Side-chain swaps in a minibinder against an Rrf2 family regulator

The target is an Rrf2 family transcriptional regulator from Brucella intermedia, with this sequence: MLTKKGKYGLKAMVHLAGVTDGQLVSASEIAEKHHIPRKFLDNIFTELRNAGFVLSRKGKGGGFCLARPANEIAIGNIIRALDGALAPIACASKTDYRPCDDCDEDECEVRQMMLDVREAIASVLDHRTLADSRALDIEHAPKSGNLLWD

The starting design is a 70-residue minibinder: SIEALERRQRMYEEIYENLQLYLELLGAIIKDAAEQPAPDDPEAIEAYQVLQRAARRIQELLEEVARAMQ

The two are predicted to dock like this:
Amino acid sequence: MLTKKGKYGLKAMVHLAGVTDGQLVSASEIAEKHHIPRKFLDNIFTELRNAGFVLSRKGKGGGFCLARPANEIAIGNIIRALDGALAPIACASKTDYRPCDDCDEDECEVRQMMLDVREAIASVLDHRTLADSRALDIEHAPKSGNLLWD
Amino acid sequence: SIEALERRQRMYEEIYENLQLYLELLGAIIKDAAEQPAPDDPEAIEAYQVLQRAARRIQELLEEVARAMQ
């Protein structure tokens, strides 16, 4: 389920997608530019590296870069690597299903609504890559009812 | 039971927060797409419409969840 960690991780990945292939970017540069707390960023890069999304080098001139071409990295897969399943609740997850303790799944209207939400989210996030989203600005997302969905 | 009601309330609060984060992300994607030249590819237009419909459905669900928590 998407959390602030996933949001920060996506901002970091968008930053890396915006630099020349093979150019290394320091964690300090990313944290400062995007106002990401260092505790999140250090953990995020460890997880992203372990998932095969970034490479790191130590030493002078070291840093991070994408491990795969930006057009091969789906936004949904970044979120799954950092926060797990896309579903808002575990009983609506396609990849990490867990039963709900409080309801009968066959008759649960909330579960059915969240399955529909999960499908809508996946239909967008699994088909948009970092290459499609190089200028993405998550911090300035519009509030409800303002832009383009009227 | 009281414990069951409290668990349900926490579940709705978690759903609400999660949907807010997804709406924020989808809104950023919509804004980014709107700041680029309009596509003349029918598949790109369709993808943009799917994105807008998904954001609208999430916003409607946020309002329903908010009412359920009151």
């Amino acid at each position: 389920m998407l959390t602030k960690k996933g949001k920060y991780g996506l901002k970091a990945m968008v930053h890396l997608a915006g630099v020349t292939d093979g150019q290394l970017v320091s964690a300090s540069e990313i944290a400062e530019k995007h106002h990401i707390p260092r505790k999140f960023l250090d953990n995020i890069f460890t997880e992203l590296r372990n998932a095969g999304f970034v490479l790191s080098r130590k030493g002078k001139g070291g840093g991070f870069c994408l491990a795969r071409p930006a057009n091969e990295i789906a936004i949904g897969n970044i979120i799954r690597a950092l926060d797990g399943a896309l579903a808002p609740i575990a009983c609506a997850s396609k990849t990490d299903y867990r039963p709900c303790d409080d309801c009968d799944e066959d008759e649960c209207e909330v579960r059915q609504m969240m399955l529909d939400v999960r499908e809508a989210i996946a239909s967008v996030l699994d088909h948009r890559t970092l290459a499609d989203s190089r200028a993405l600005d998550i911090e300035h997302a519009p509030k409800s009812g303002n832009l383009l969905w009227d | 039971s009281i414990e069951a009601l409290e668990r349900r309330q926490r579940m709705y609060e978690e759903i609400y927060e999660n949907l807010q984060l997804y709406l924020e992300l989808l809104g950023a994607i919509i804004k980014d797409a709107a700041e680029q030249p309009a596509p003349d590819d029918p598949e790109a237009i369709e993808a943009y419409q799917v994105l807008q419909r998904a954001a609208r459905r999430i916003q409607e669900l946020l309002e329903e969840v908010a009412r359920a928590m009151q």

The site brings together the target's N-terminus, a largely hydrophobic helical face running from V110 to L125, and the C-terminal tail, with charged residues such as K7, D116 and R128 among them. The binder meets it with two helices. All structures and outcomes here come from computation, and none has been measured. Each variant is compared with its parent, the best design up to that point.

The first variant pairs N18W with I29E, both in helix 1, and scores below the parent. N18 had rested on target M1 and P88 and hydrogen-bonded to the L2 backbone, while I29 lay against target R128 and L136. The variant cannot be placed reliably on the target, so there are no new contacts to interpret, and neither swap can be singled out.

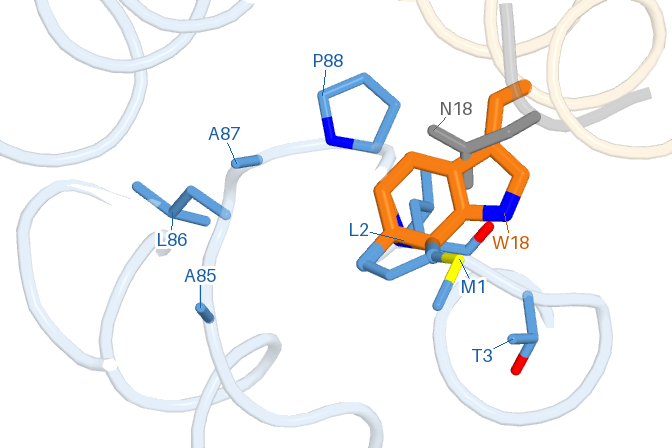
N18W, with the old side chain in gray, the new one in orange, and target residues including M1, L2 and P88 in blue. Here and below, any dashes link polar atoms that lie close in one sampled model; the text goes by what most predictions agree on, which may be fewer bonds.

Q59T, in helix 2, leaves the score about where it was. The glutamine only grazes target S144, G145 and W149, and threonine just brushes S144, so little seems to be at stake. Binder R57 also loses its salt bridge to target D116. The parent stays.

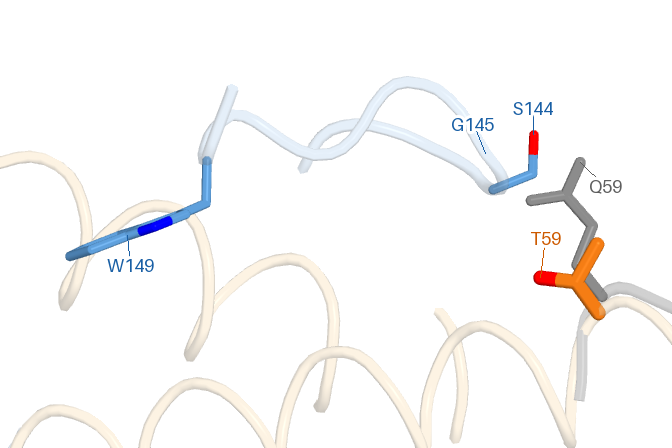
Q59T beside target S144, G145 and W149.

Y48F and A68L, together in helix 2, are predicted to be advantageous, and both are carried forward. Position 48 gives up a faint contact with target L148, while position 68, previously without a stable partner, now just reaches target V110 and M113. Binder E64 also comes near the like charge of target E109. These marginal changes do not readily explain the gain or show which swap supplies it.

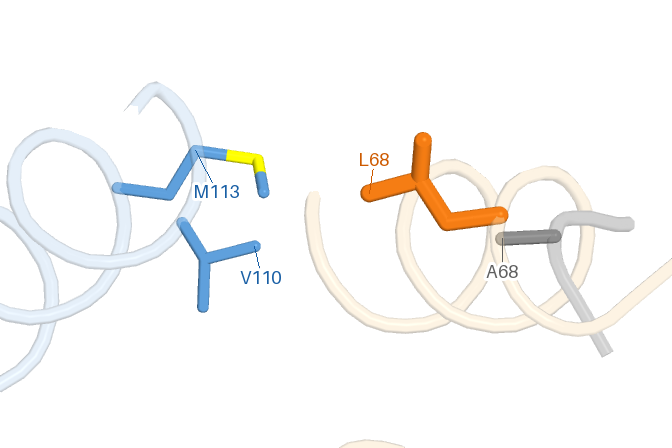
A68L near target V110 and M113.

With N18S, the design is far superior by the score and becomes the new parent. Serine keeps the contact with target M1 and the hydrogen bond to the L2 backbone, but lets go of P88. Earlier in helix 1, binder R8 gains a salt bridge to target D106 and binder M11 settles on target V110, though contacts with target P142 and M113 are lost elsewhere. The smaller polar side chain may let the helix seat better without sacrificing its hydrogen bond.

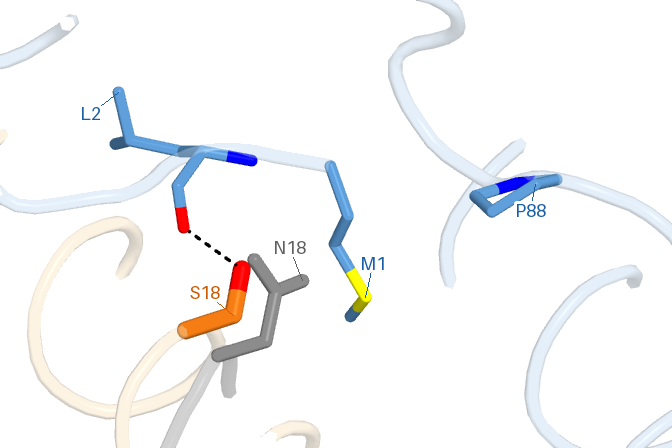
N18S with target M1, L2 and P88.

Y22Q, one turn along helix 1, is expected to hurt badly. The tyrosine lies among target M1, L2, V117, I121 and L125 and hydrogen-bonds to the backbones of L2 and L86. Glutamine retains only the packing against L2. It probably lacks both the surface to fill this hydrophobic pocket and the reach to make the same bonds.

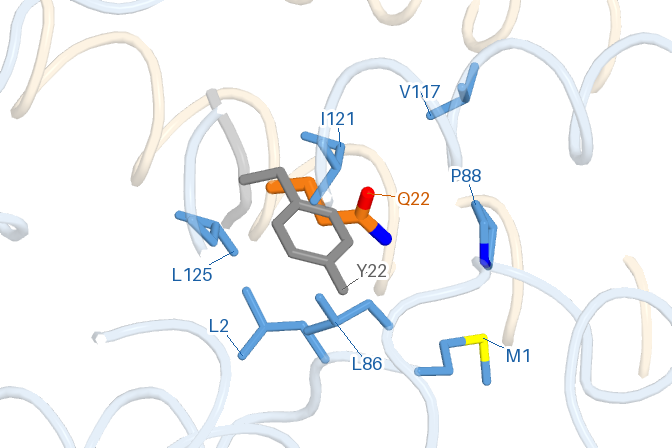
Y22Q among target M1, L2, L86, I121 and L125.

Combining Y22W with E64F gives a variant that scores far below the parent. Tryptophan finds plenty of hydrophobic company, including target I79, L86 and I121, but makes neither backbone hydrogen bond, and the binder shifts. In helix 2, F64 rests on target V110, where the glutamate lay by E109 and M113. Bulk alone may not replace tyrosine's shape and hydroxyl, although E64F could share the blame.

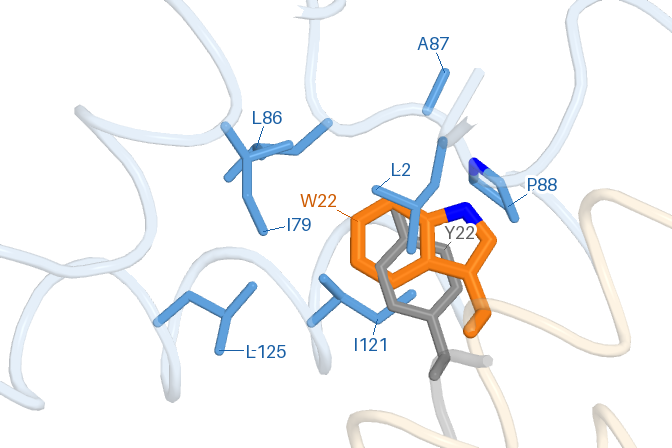
Y22W among target L2, I79, L86, P88, I121 and L125.

M11I, in helix 1, is predicted to be tolerated, with no gain to carry forward. Methionine lies against target V110, which the shorter, branched isoleucine only skims. That particular contact appears to contribute little.

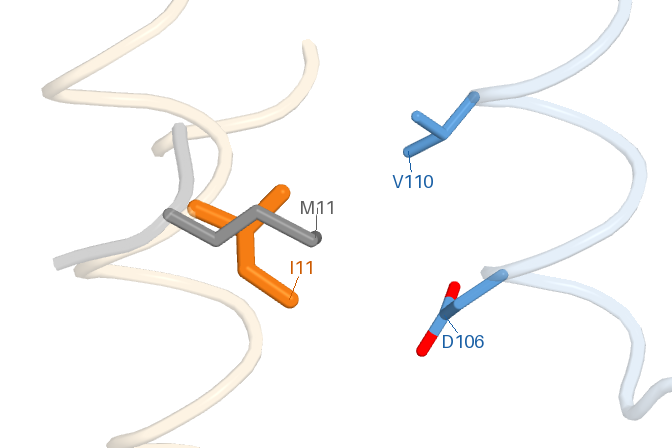
M11I beside target D106 and V110.

The K31A variant scores level with the parent and is not kept. Neither lysine nor alanine holds a lasting contact with the target from this spot late in helix 1, which fits the neutral result.

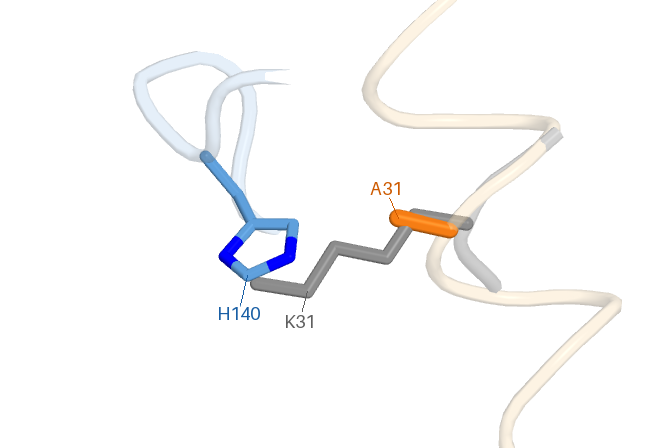
K31A with target H140.

L21Y is predicted to be severely damaging. From helix 1, leucine fits against target L2, T3 and K4. Tyrosine keeps L2 but leaves the other two for M1, I79 and D83, hydrogen-bonding to the last. Meanwhile binder S18 loses its packing on target M1, and binder Y12 its hydrogen bond to target D106. The larger ring seems to make its new contacts at the expense of the helix's fit.

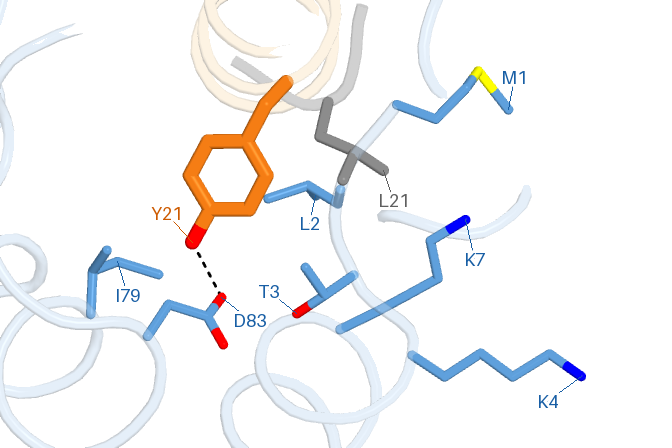
L21Y with target M1, L2, T3, K4, I79 and D83.

Making E64D and L68Y together barely moves the score, and the parent stands. Aspartate withdraws from the like charge of target E109 but also from M113. Tyrosine, where leucine simply leaned on target E109, adds a hydrogen bond to it and reaches M113. Either the gains and losses cancel, or this end of helix 2 matters little.

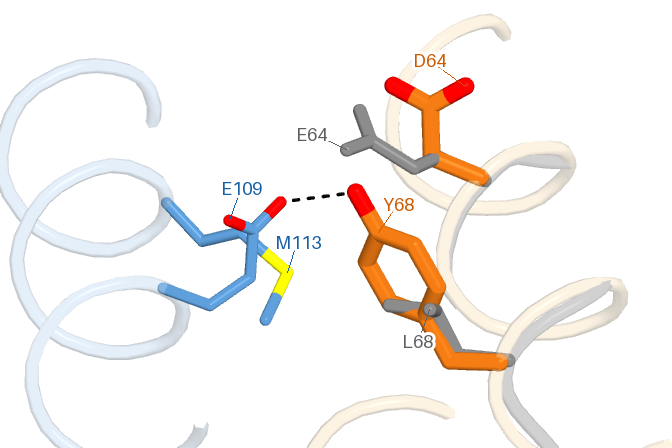
L68Y and E64D beside target E109 and M113.

Q52R, in helix 2, is expected neither to help nor to hurt, and is left behind. A hydrogen bond to the backbone of target W149 gives way to a salt bridge with D150, apparently an even trade of polar contacts at the tip of the target's tail.

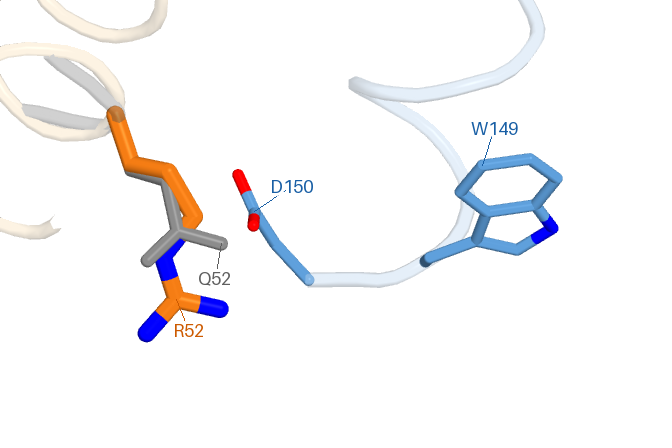
Q52R with target W149 and D150.

The pair Y12W and Q52L scores on a par with the parent, which is retained. In helix 1, Y12 hydrogen-bonds to target D106 and touches V110; tryptophan loses the bond but spreads over E107, V110 and M114. Binder R8 moves its salt bridge from target D106 to E107, and L52 gives up the bond to target W149. The broader packing may offset the lost hydrogen bonds.

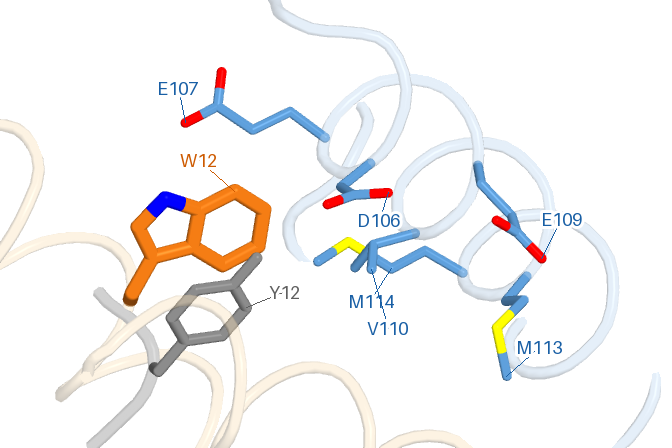
Y12W near target D106, E107, V110 and M114.

L23F with I29D, both in helix 1, is far inferior by the score. Phenylalanine engages target K143, S144 and L147, where leucine only grazed P142. Aspartate forms a salt bridge with target R128 but loses isoleucine's contact with L136, and binder R8 and M11 come away from target D106 and V110. A charge may be a poor substitute for hydrophobic packing at position 29, though the effect of L23F cannot be separated out.

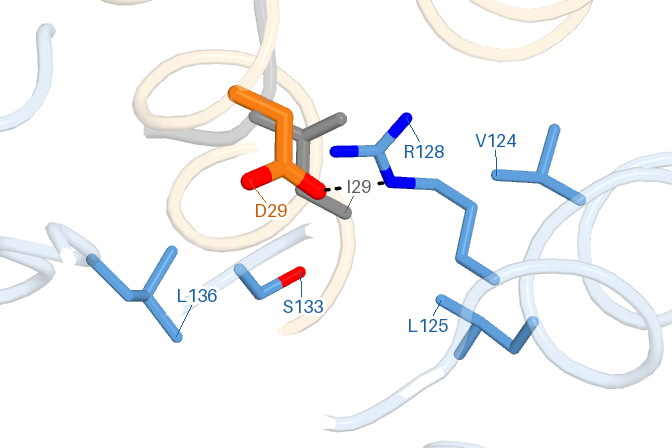
I29D among target V124, L125, R128, S133 and L136.

L21E scores far below the parent. Glutamate stays on target L2 and makes a salt bridge with K7, but abandons T3 and K4, as tyrosine did. Binder R8 and Y12 also lose their links to target D106. The new ion pair seems unable to repay the loss of leucine's fit against the N-terminus.

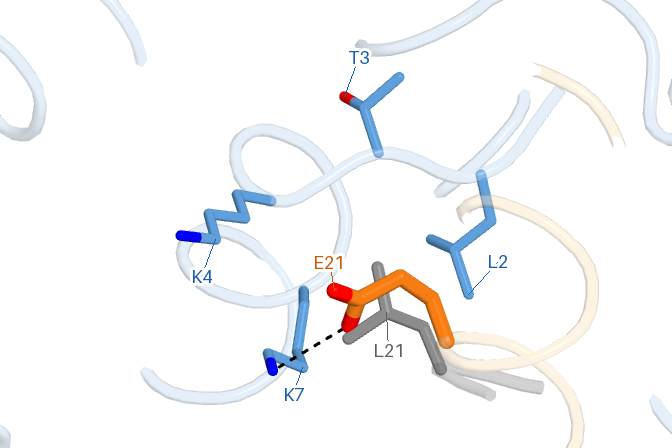
L21E with target L2, T3, K4 and K7.

Together, the helix 1 swaps L19I and A28R are expected to hurt a great deal. Position 19 moves from target M1 to M114 and V117 as the binder shifts. Alanine had nestled against target L136 and I138, whereas arginine leaves both and merely brushes D150. There is plausibly no room for a long, charged side chain there, but the altered branching at position 19 may also contribute.

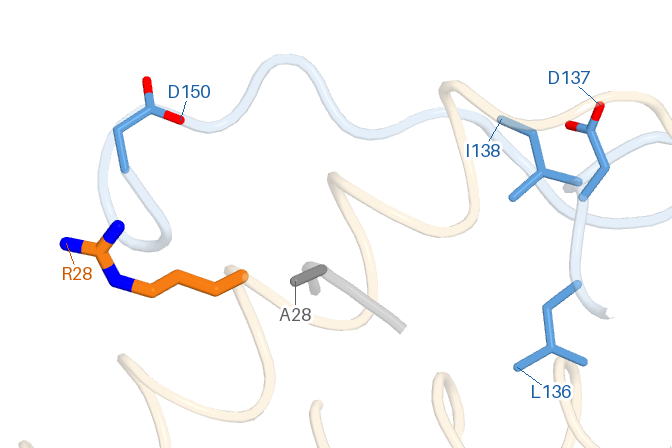
A28R with target L136, D137, I138 and D150.

A variant carrying Y12F and L21F is greatly inferior by the score. F12 still touches target V110 but has no hydroxyl to offer D106. F21 leaves target L2, T3 and K4 for K7 and I79. Suspicion falls mainly on position 21, since other replacements there fared badly alone, while the variant with W12 lost the same hydrogen bond without penalty.

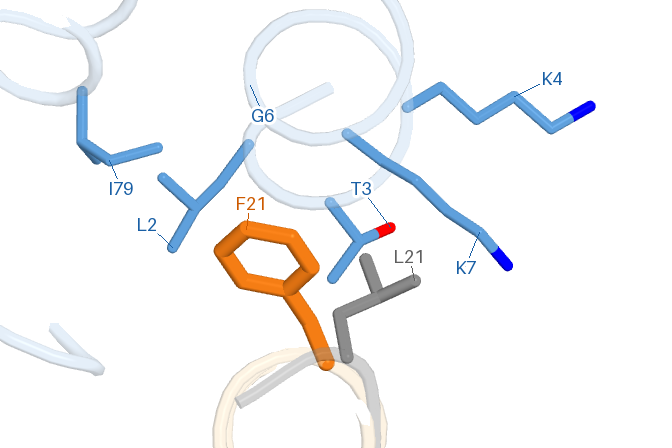
L21F among target L2, T3, K4, K7 and I79.

I29E combined with R56L is predicted to be highly damaging. Glutamate keeps isoleucine's contacts with target R128 and L136, adding a salt bridge to R128 and a hydrogen bond to S133. In helix 2, L56 rests on target L148, where arginine skimmed W149 and D150. These local gains do not explain the result. The cost may lie in partly burying a carboxylate, or in the contacts lost by binder Y12, I15 and L19, and R56L cannot be excluded.

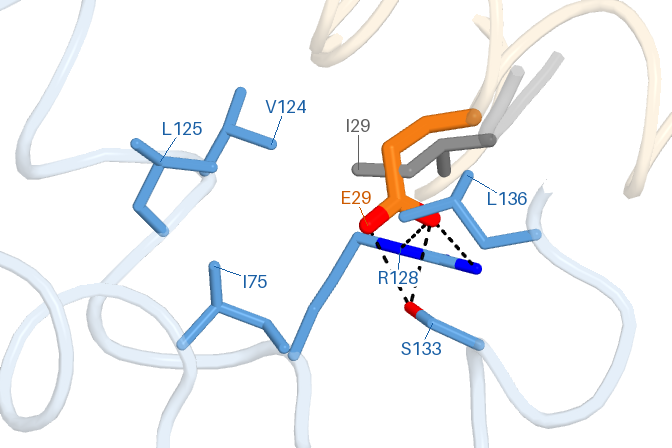
I29E near target L125, R128, S133 and L136.

G27N, in helix 1, makes no appreciable difference to the score and is not adopted. Glycine hardly meets target P142, while asparagine lies against it and hydrogen-bonds to the backbones of P142 and K143. Extra bonds to this loop may be worth little if it is flexible.

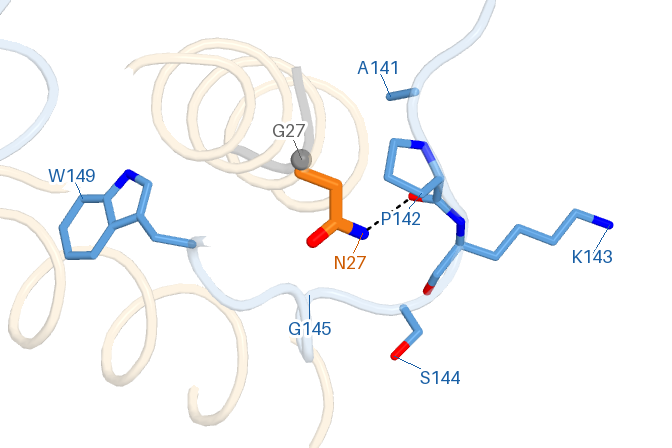
G27N beside target A141, P142, K143 and S144.

The best design overall carries N18S, Y48F and A68L. It scores far above the starting design, and its interface is predicted with confidence. Its sequence is: SIEALERRQRMYEEIYESLQLYLELLGAIIKDAAEQPAPDDPEAIEAFQVLQRAARRIQELLEEVARLMQ

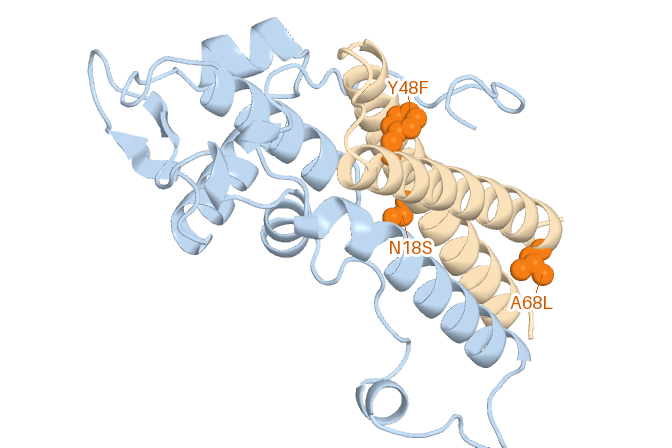
The final complex, with the target in pale blue, the binder in pale orange and the side chains changed by N18S, Y48F and A68L as orange spheres.

The predictions favor a binder whose first helix fits closely against the target's N-terminus and the neighboring hydrophobic surface. That means a small hydrogen-bonding serine at binder position 18, leucine at 21 against target L2, T3 and K4, and tyrosine at 22, combining hydrophobic packing with bonds to the target backbone. On the weaker evidence of paired swaps, they also favor a small alanine at 28 and a hydrophobic isoleucine at 29, both beside target L136. Binder L25, L26 and I58 extend this modelled core, though no variant tests them, and F48 and L68 are favored as a pair.

Binder positions 11, 12, 27, 31, 52, 59, 64 and 68 each accept at least one alternative with little predicted change. The swaps to avoid are aromatic or acidic residues at 21, replacements for the tyrosine at 22 and, more tentatively, bulk at 18 or 28 and acids at 29. On this target, an added salt bridge or hydrogen bond is not expected to make up for disturbing the fit of helix 1.